# Shaping a minibinder against a CopG family protein

The target is a ribbon-helix-helix protein of the CopG family from Actinomycetota, possibly just one domain of it.

Target sequence: MAGSKQFSVRVATPVFAALERRAREAGESRTALVERYIDEGLRLDAHPRIWFREAGAARRPAILGTRLDVWQVIETIRQNNNSVVEAAEYLEVPLGHVEACVGYYVEYKDEIDEWTAREQEAAEQAETAWRRSHELFA

Starting binder sequence: SDELRELEKEMRLRFMFYISAYRDFLDERESGGGDSDSEAREEEYQRILDAMFERLPEIRELRRRQ

The predicted pose of the binder on its target:
């Protein structure tokens, strides 16, 4: 059996009601929401400068208190000579915030790389769509 | 040249971030987050995206001459 264990917990009635309400609002099953909360809670303990922000249809790690996503910070490092210092200057954020993103990335590399690839593909598709529209209706 | 490569990379980085922000805006608008400024914000996104899209071929043409 790959990768999971079951256990039971008792929660207060108002907490359970809040879970049900949040699951309906998010369009998630209650089980999926609980699993996500446990996973994210543990990640936040390990990476206290990171938070999980919801924007549009997506939830992703970002620098606490900002809309700057971890994937964006990592991509900025890559585009600035693999230099954390240069990335911090480019983004106009404290060096410690960029370092926190690197610490998160080391542990969750595949997730962040997968997100970055999706963003690159979306940007390429948007450019292609714009070019085709410009050629047809210019 | 290294200057043209740097310019192209910076344009791609800014473009990726702006597309991501625009997608977030559209998704938030569709989920009922729109307000009286929504149309003005959409127009600004479109104006900036058009400017970026127009600049990319120019940068690529300059690079091709290198």

All structures and binding effects described here are computer predictions, not measurements.

## 1. S20N

With S20N in place, the binder is predicted to hold the target far more loosely. Its Ser20, on helix 1, only grazes the target's Arg60, Trp71 and Glu119, while the mutant has no reliable bound arrangement. The larger asparagine may not fit there.

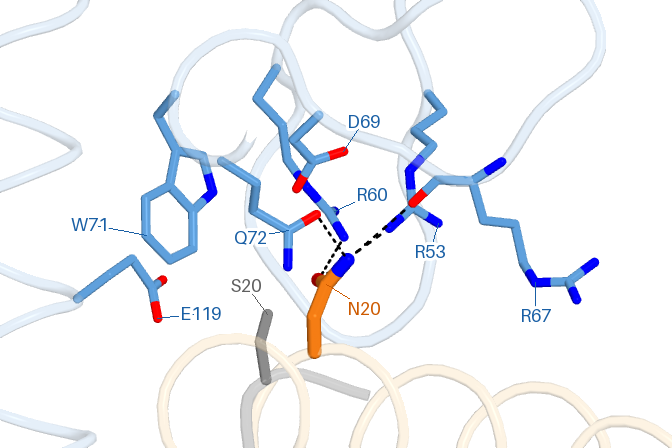
S20N, with the old side chain in gray, the new in orange, and target residues including Arg60, Trp71 and Glu119 in blue. Here and below, any dashes link polar atoms that lie close in one sampled model; some don't hold up in repeat predictions, and the text doesn't count them.

## 2. E10A, D24E, L56E

Between the E10A, D24E, L56E mutant and the starting design, the latter is the better predicted binder. Ala10 gives up contact with the target's Tyr90, and Glu56, on helix 2, loses a faint contact with its Glu127. Glu24 keeps salt bridges to the target's Arg53 and Arg60 and adds Arg67, but nears the like-charged Asp69. Any of these changes could contribute.

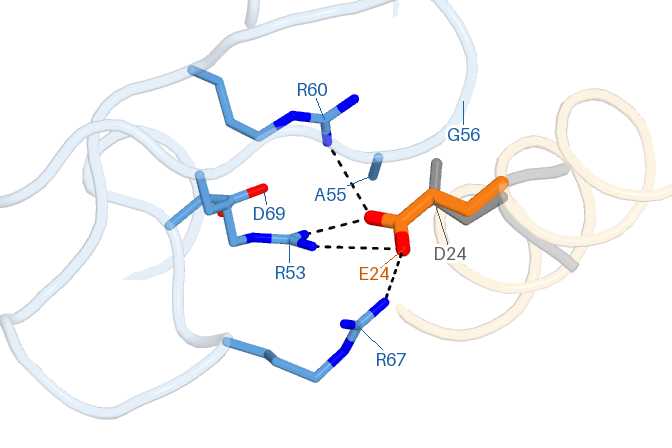
D24E beside the target's Arg53, Arg60, Arg67 and Asp69.

## 3. F15W, S20Y

For F15W with S20Y, predicted binding worsens sharply. The binder's Phe15 lies against the target's Ala123 and Glu127, but the mutant cannot be placed with confidence. Both side chains grow, so crowding is plausible, particularly given the earlier result at position 20.

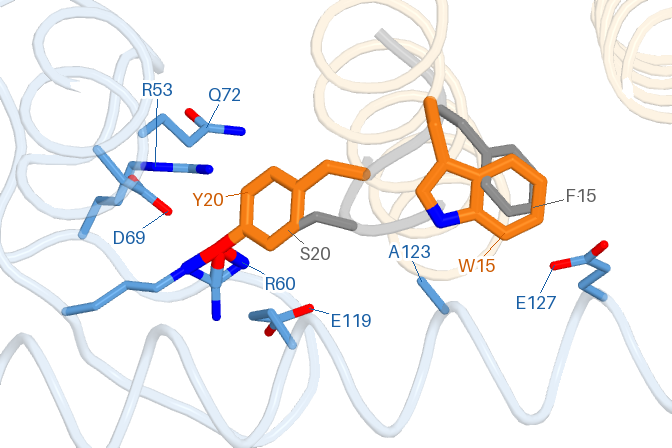
F15W and S20Y with the target's Arg60, Gln72, Glu119, Ala123 and Glu127.

## 4. F17L

F17L brings a steep decline in predicted affinity. Phe17, on helix 1, rests against the target's Trp71 and Gln72, and leucine yields no dependable model of the complex. Both residues are hydrophobic, so this site probably needs the reach or flat face of the ring.

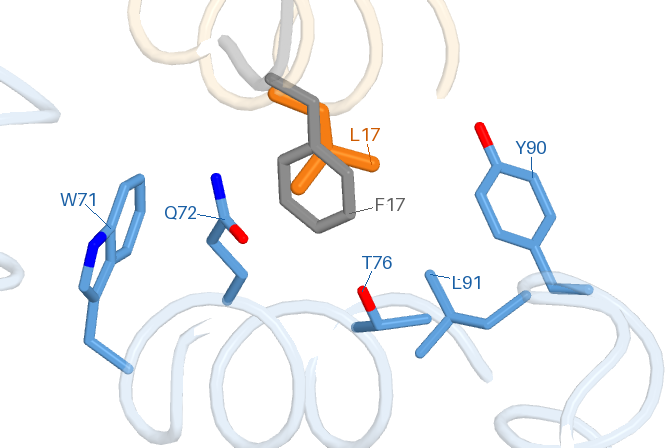
F17L near the target's Trp71 and Gln72.

## 5. P57S

The P57S mutant is expected to bind more tightly than the starting design. Neither residue at this helix 2 position touches the target consistently, so contacts do not explain the gain. Proline lacks a backbone amide hydrogen, and removing it may steady the helix. P57S is carried forward as the best design so far.

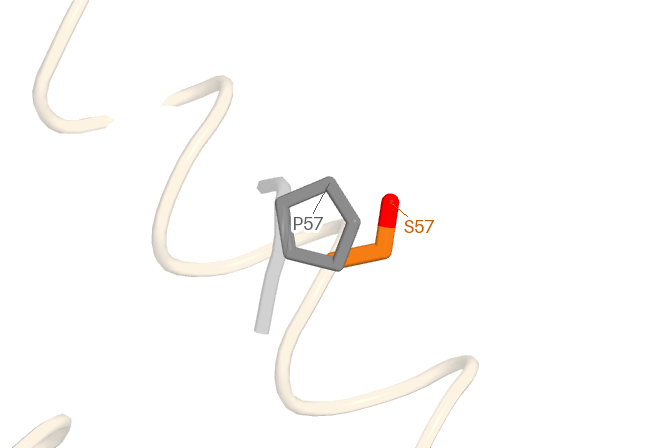
P57S, with no target residue close enough to draw.

## 6. F17L, I19V, E28K

Together, F17L, I19V and E28K appear highly detrimental to predicted binding. Leu17 keeps the target's Gln72 but loses Trp71, and Val19 loses isoleucine's contacts with the target's Ala123 and Ala126. Lys28 brings positive charge near the target's Arg67. F17L was damaging alone, so we learn little about its companions.

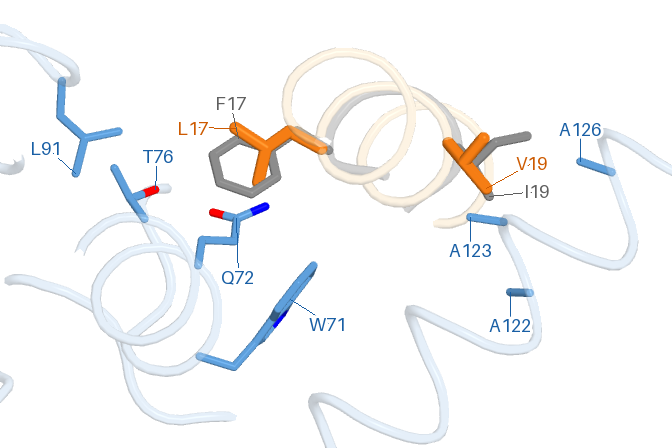
F17L and I19V with the target's Trp71, Gln72, Ala123 and Ala126.

## 7. R23G, D27Y, E28K

Once R23G, D27Y and E28K are introduced, the binder is predicted to bind about as before. Gly23 forfeits a salt bridge to the target's Glu119 and contact with Ala122, but also removes a positive charge near its Arg118. Tyr27 covers the target's Ala57 as well as Gly56, while Lys28 only skims that region. Gains and losses may cancel, and the mutations are not kept.

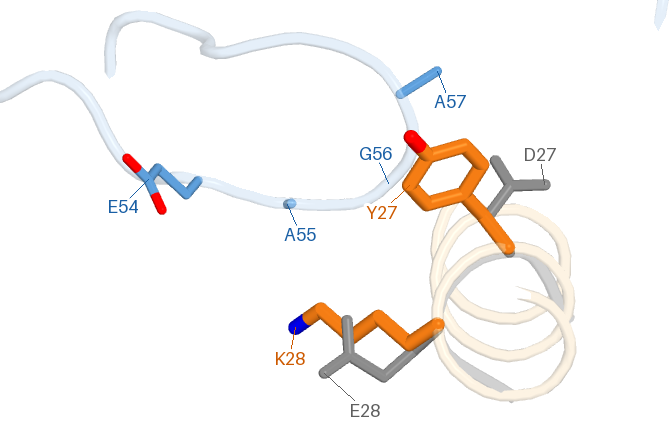
D27Y and E28K beside the target's Glu54, Ala55, Gly56 and Ala57.

## 8. E10M, M16Q, F17L

Of the E10M, M16Q, F17L mutant and the best design so far, the latter is by far the better predicted binder. Met10 keeps contact with the target's Tyr90 and adds a backbone hydrogen bond to it. Polar Gln16 trades the target's Trp71 and Gln120 for Ala123, and Leu17 also loses Trp71. Uncovering that tryptophan is a likely cost, though F17L alone could explain the result.

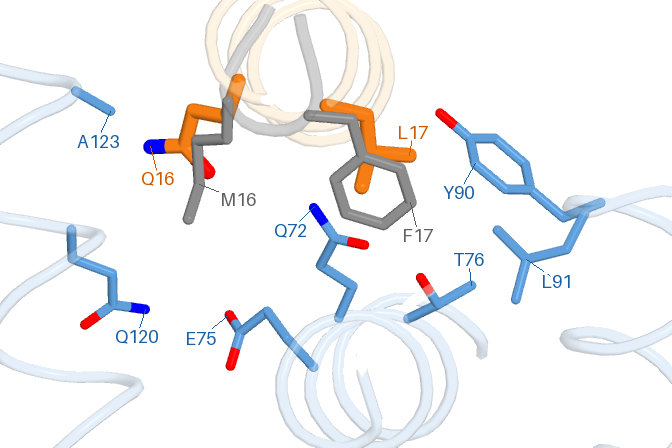
M16Q and F17L with the target's Gln72, Gln120 and Ala123.

## 9. F53L, L56A, R60F

With F53L, L56A and R60F, all on helix 2, modelled binding worsens greatly. Phe53 spans the target's Ala126, Glu127 and Trp130, whereas leucine reaches only Trp130. Ala56 loses a marginal contact with Glu127, and the binder's Phe60 cannot form arginine's salt bridge to it. All three let go of that glutamate, so their effects cannot be separated.

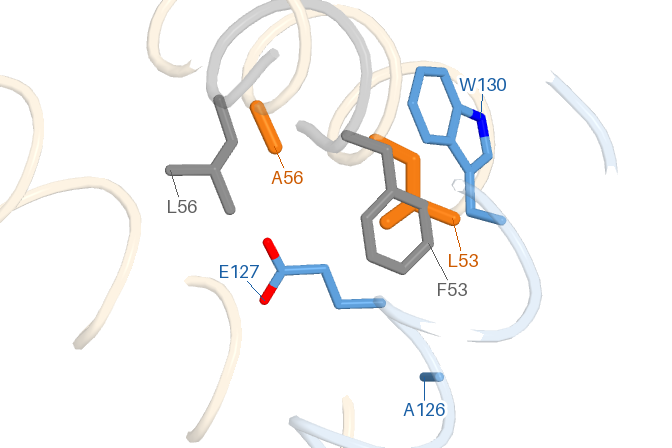
F53L and L56A with the target's Ala126, Glu127 and Trp130.

## 10. K9I, R23G

Predicted affinity for K9I with R23G falls far below that of the best design so far. Lys9 brushes the target's Gln79 and Arg23 pairs with its Glu119, but the mutant finds no trustworthy placement. R23G was tolerated in mutant 7, which casts suspicion on isoleucine, although the accompanying mutations there may have compensated.

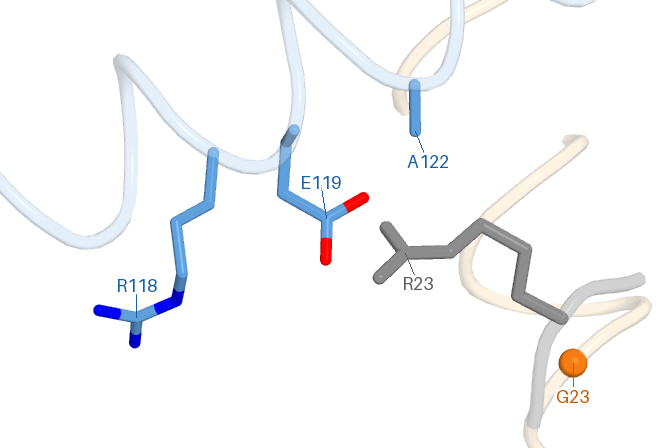
R23G near the target's Arg118, Glu119 and Ala122.

## 11. K9R, E10L, I19V

The K9R, E10L, I19V mutant is predicted to bind more tightly than the best design so far. Arg9 now lies along the target's Gln79 and hydrogen-bonds to its backbone. Leu10 offers the target's Tyr90 a nonpolar neighbor in place of a charged one. Val19 meets the target's Ala122 and Ala123, where isoleucine met Ala123 and Ala126. No single mutation can take the credit, and all three are carried forward.

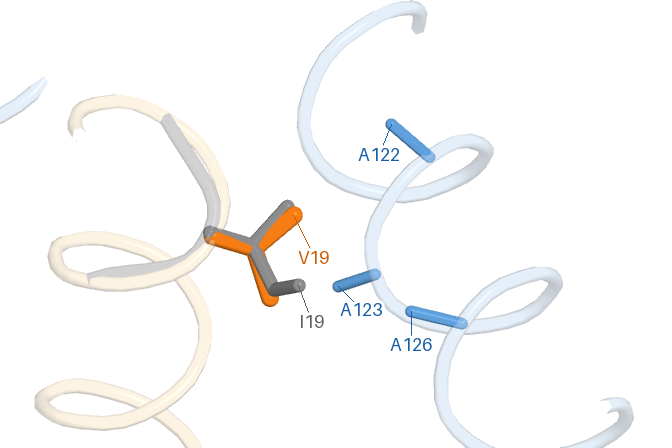
I19V against the target's Ala122, Ala123 and Ala126.

## 12. R5E, F15A

R5E with F15A appears beneficial to predicted binding. Position 5 has no lasting target contact either way, and Ala15 abandons the target's Ala123 and Glu127. Meanwhile, the binder's Ser20 gains contact with the target's Trp71. Removing the ring might let helix 1 settle better, or an acid near its N-terminus might stabilize it, but the contacts leave the cause unclear. Both mutations are kept.

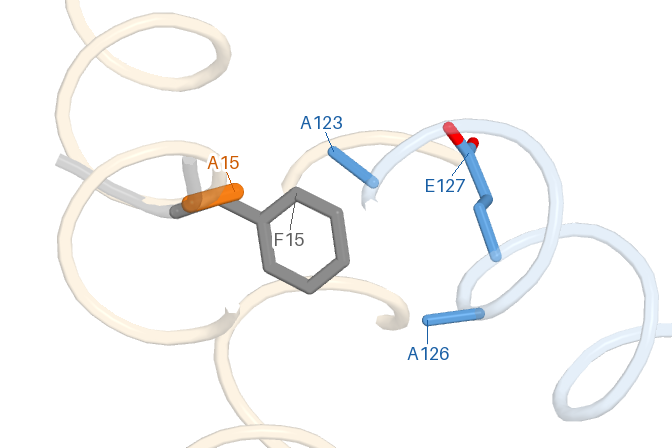
F15A near the target's Ala123, Ala126 and Glu127.

## 13. D27A, E54Q

After D27A and E54Q, the binder is expected to bind much as before. Ala27 still touches the target's Gly56 but loses Ala57, including a hydrogen bond to its backbone. Gln54 meets the target's Trp130 just as glutamate did. The hydrogen bond seems dispensable, and neither mutation is adopted.

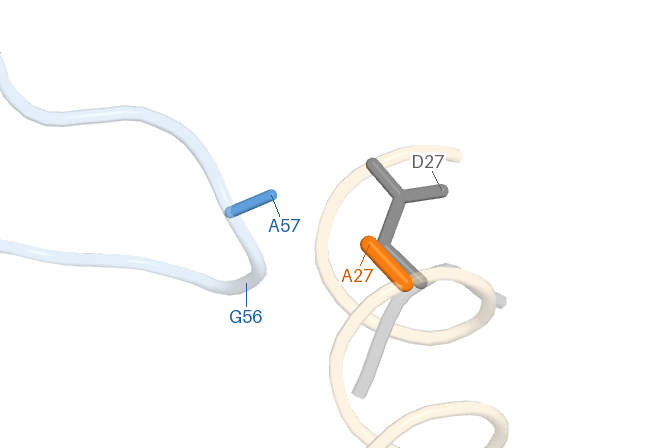
D27A beside the target's Gly56 and Ala57.

## 14. R14D, A51G

Between the R14D, A51G mutant and the best design so far, neither is the better predicted binder. Asp14 hydrogen-bonds to the target's Tyr90 as arginine did, consistent with a hydroxyl that can both donate and accept. Position 51 makes no regular target contact either way. The binder's Arg23 loses its salt bridge to the target's Glu119 without evident cost. The mutant is set aside.

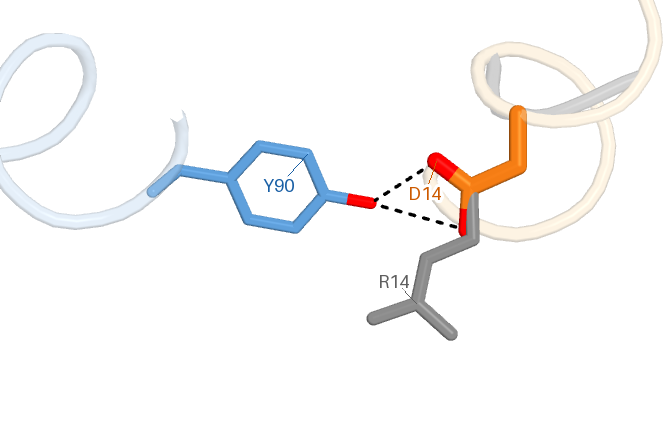
R14D beside the target's Tyr90.

## 15. E54Q

For E54Q alone, predicted binding holds. The similarly sized glutamine keeps the helix 2 contact with the target's Trp130, suggesting that charge matters little here. Glu54 stays.

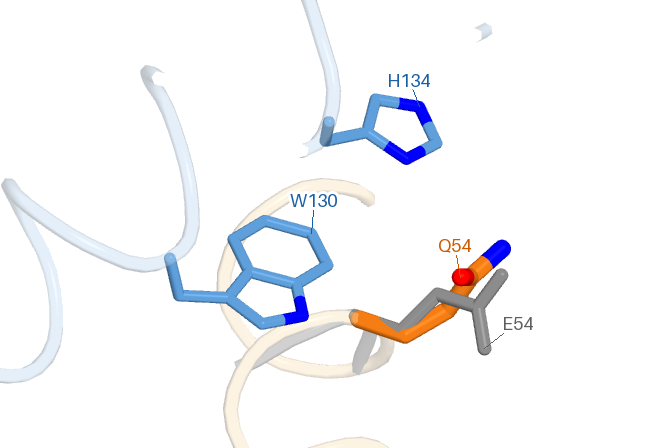
E54Q with the target's Trp130 and His134.

## 16. S20M, R23D

S20M with R23D gives a large drop in predicted affinity. In the best design so far, Ser20 nestles against the target's Trp71 and hydrogen-bonds to its Glu119, which also pairs with the binder's Arg23. The mutant has no credible bound arrangement. Methionine may be too bulky, and aspartate could repel Glu119. Neither is kept.

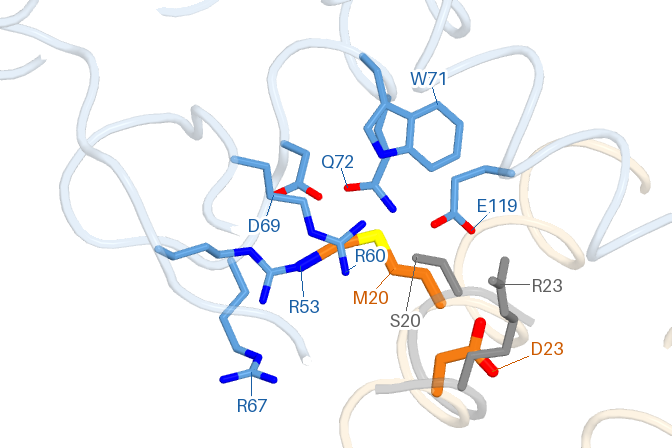
S20M and R23D with the target's Arg60, Trp71, Gln72 and Glu119.

## The final design

The best design overall is mutant 12, carrying R5E, K9R, E10L, F15A, I19V and P57S. It is predicted to bind far better than the start, with a confidently modelled interface.

Final binder sequence: SDELEELERLMRLRAMFYVSAYRDFLDERESGGGDSDSEAREEEYQRILDAMFERLSEIRELRRRQ

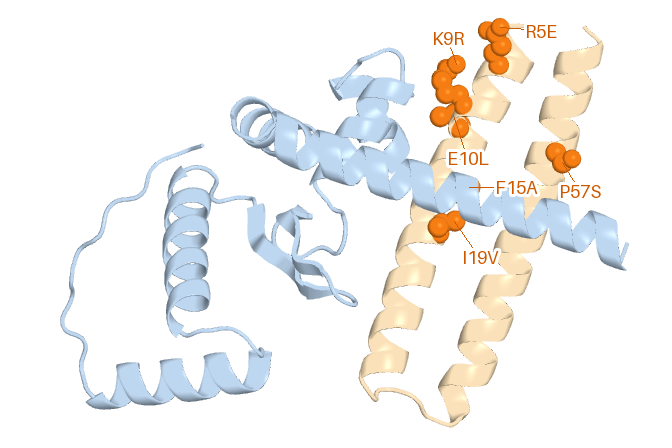
The final complex, with the target pale blue, the binder pale orange and the side chains that differ from the start as orange spheres.

## What this target wants

The predictions favor a hydrophobic face on helix 1. The binder's Phe17 and Met16 cover the target's Trp71, its Leu10 and the untested Leu13 meet Tyr90, and its Val19 lies against Ala122, Ala123 and Ala126. The aromatic ring at position 17 has the clearest support, since every mutant with leucine there fares much worse.

The predictions also favor a small serine at binder position 20, beside the target's Trp71 and Glu119. Avoid enlarging it: all mutants with asparagine, tyrosine or methionine there lose their modelled fit, though only asparagine is tested alone.

Around this core, the favored design pairs its Arg9 with the target's Gln79, Arg23 with Glu119, and Asp24 with the target's Arg60. On helix 2, it sets Phe53 against the target's Trp130 and its own Arg60 against Glu127. Support for these comes from combined mutations, and the Arg23 salt bridge is sometimes dispensable.

Binder positions 14, 27, 28, 51 and 54 tolerate some change, and position 15 needs no large side chain. At position 57, the predictions favor serine over proline, and Ser57 touches the target's Trp130 in the final model.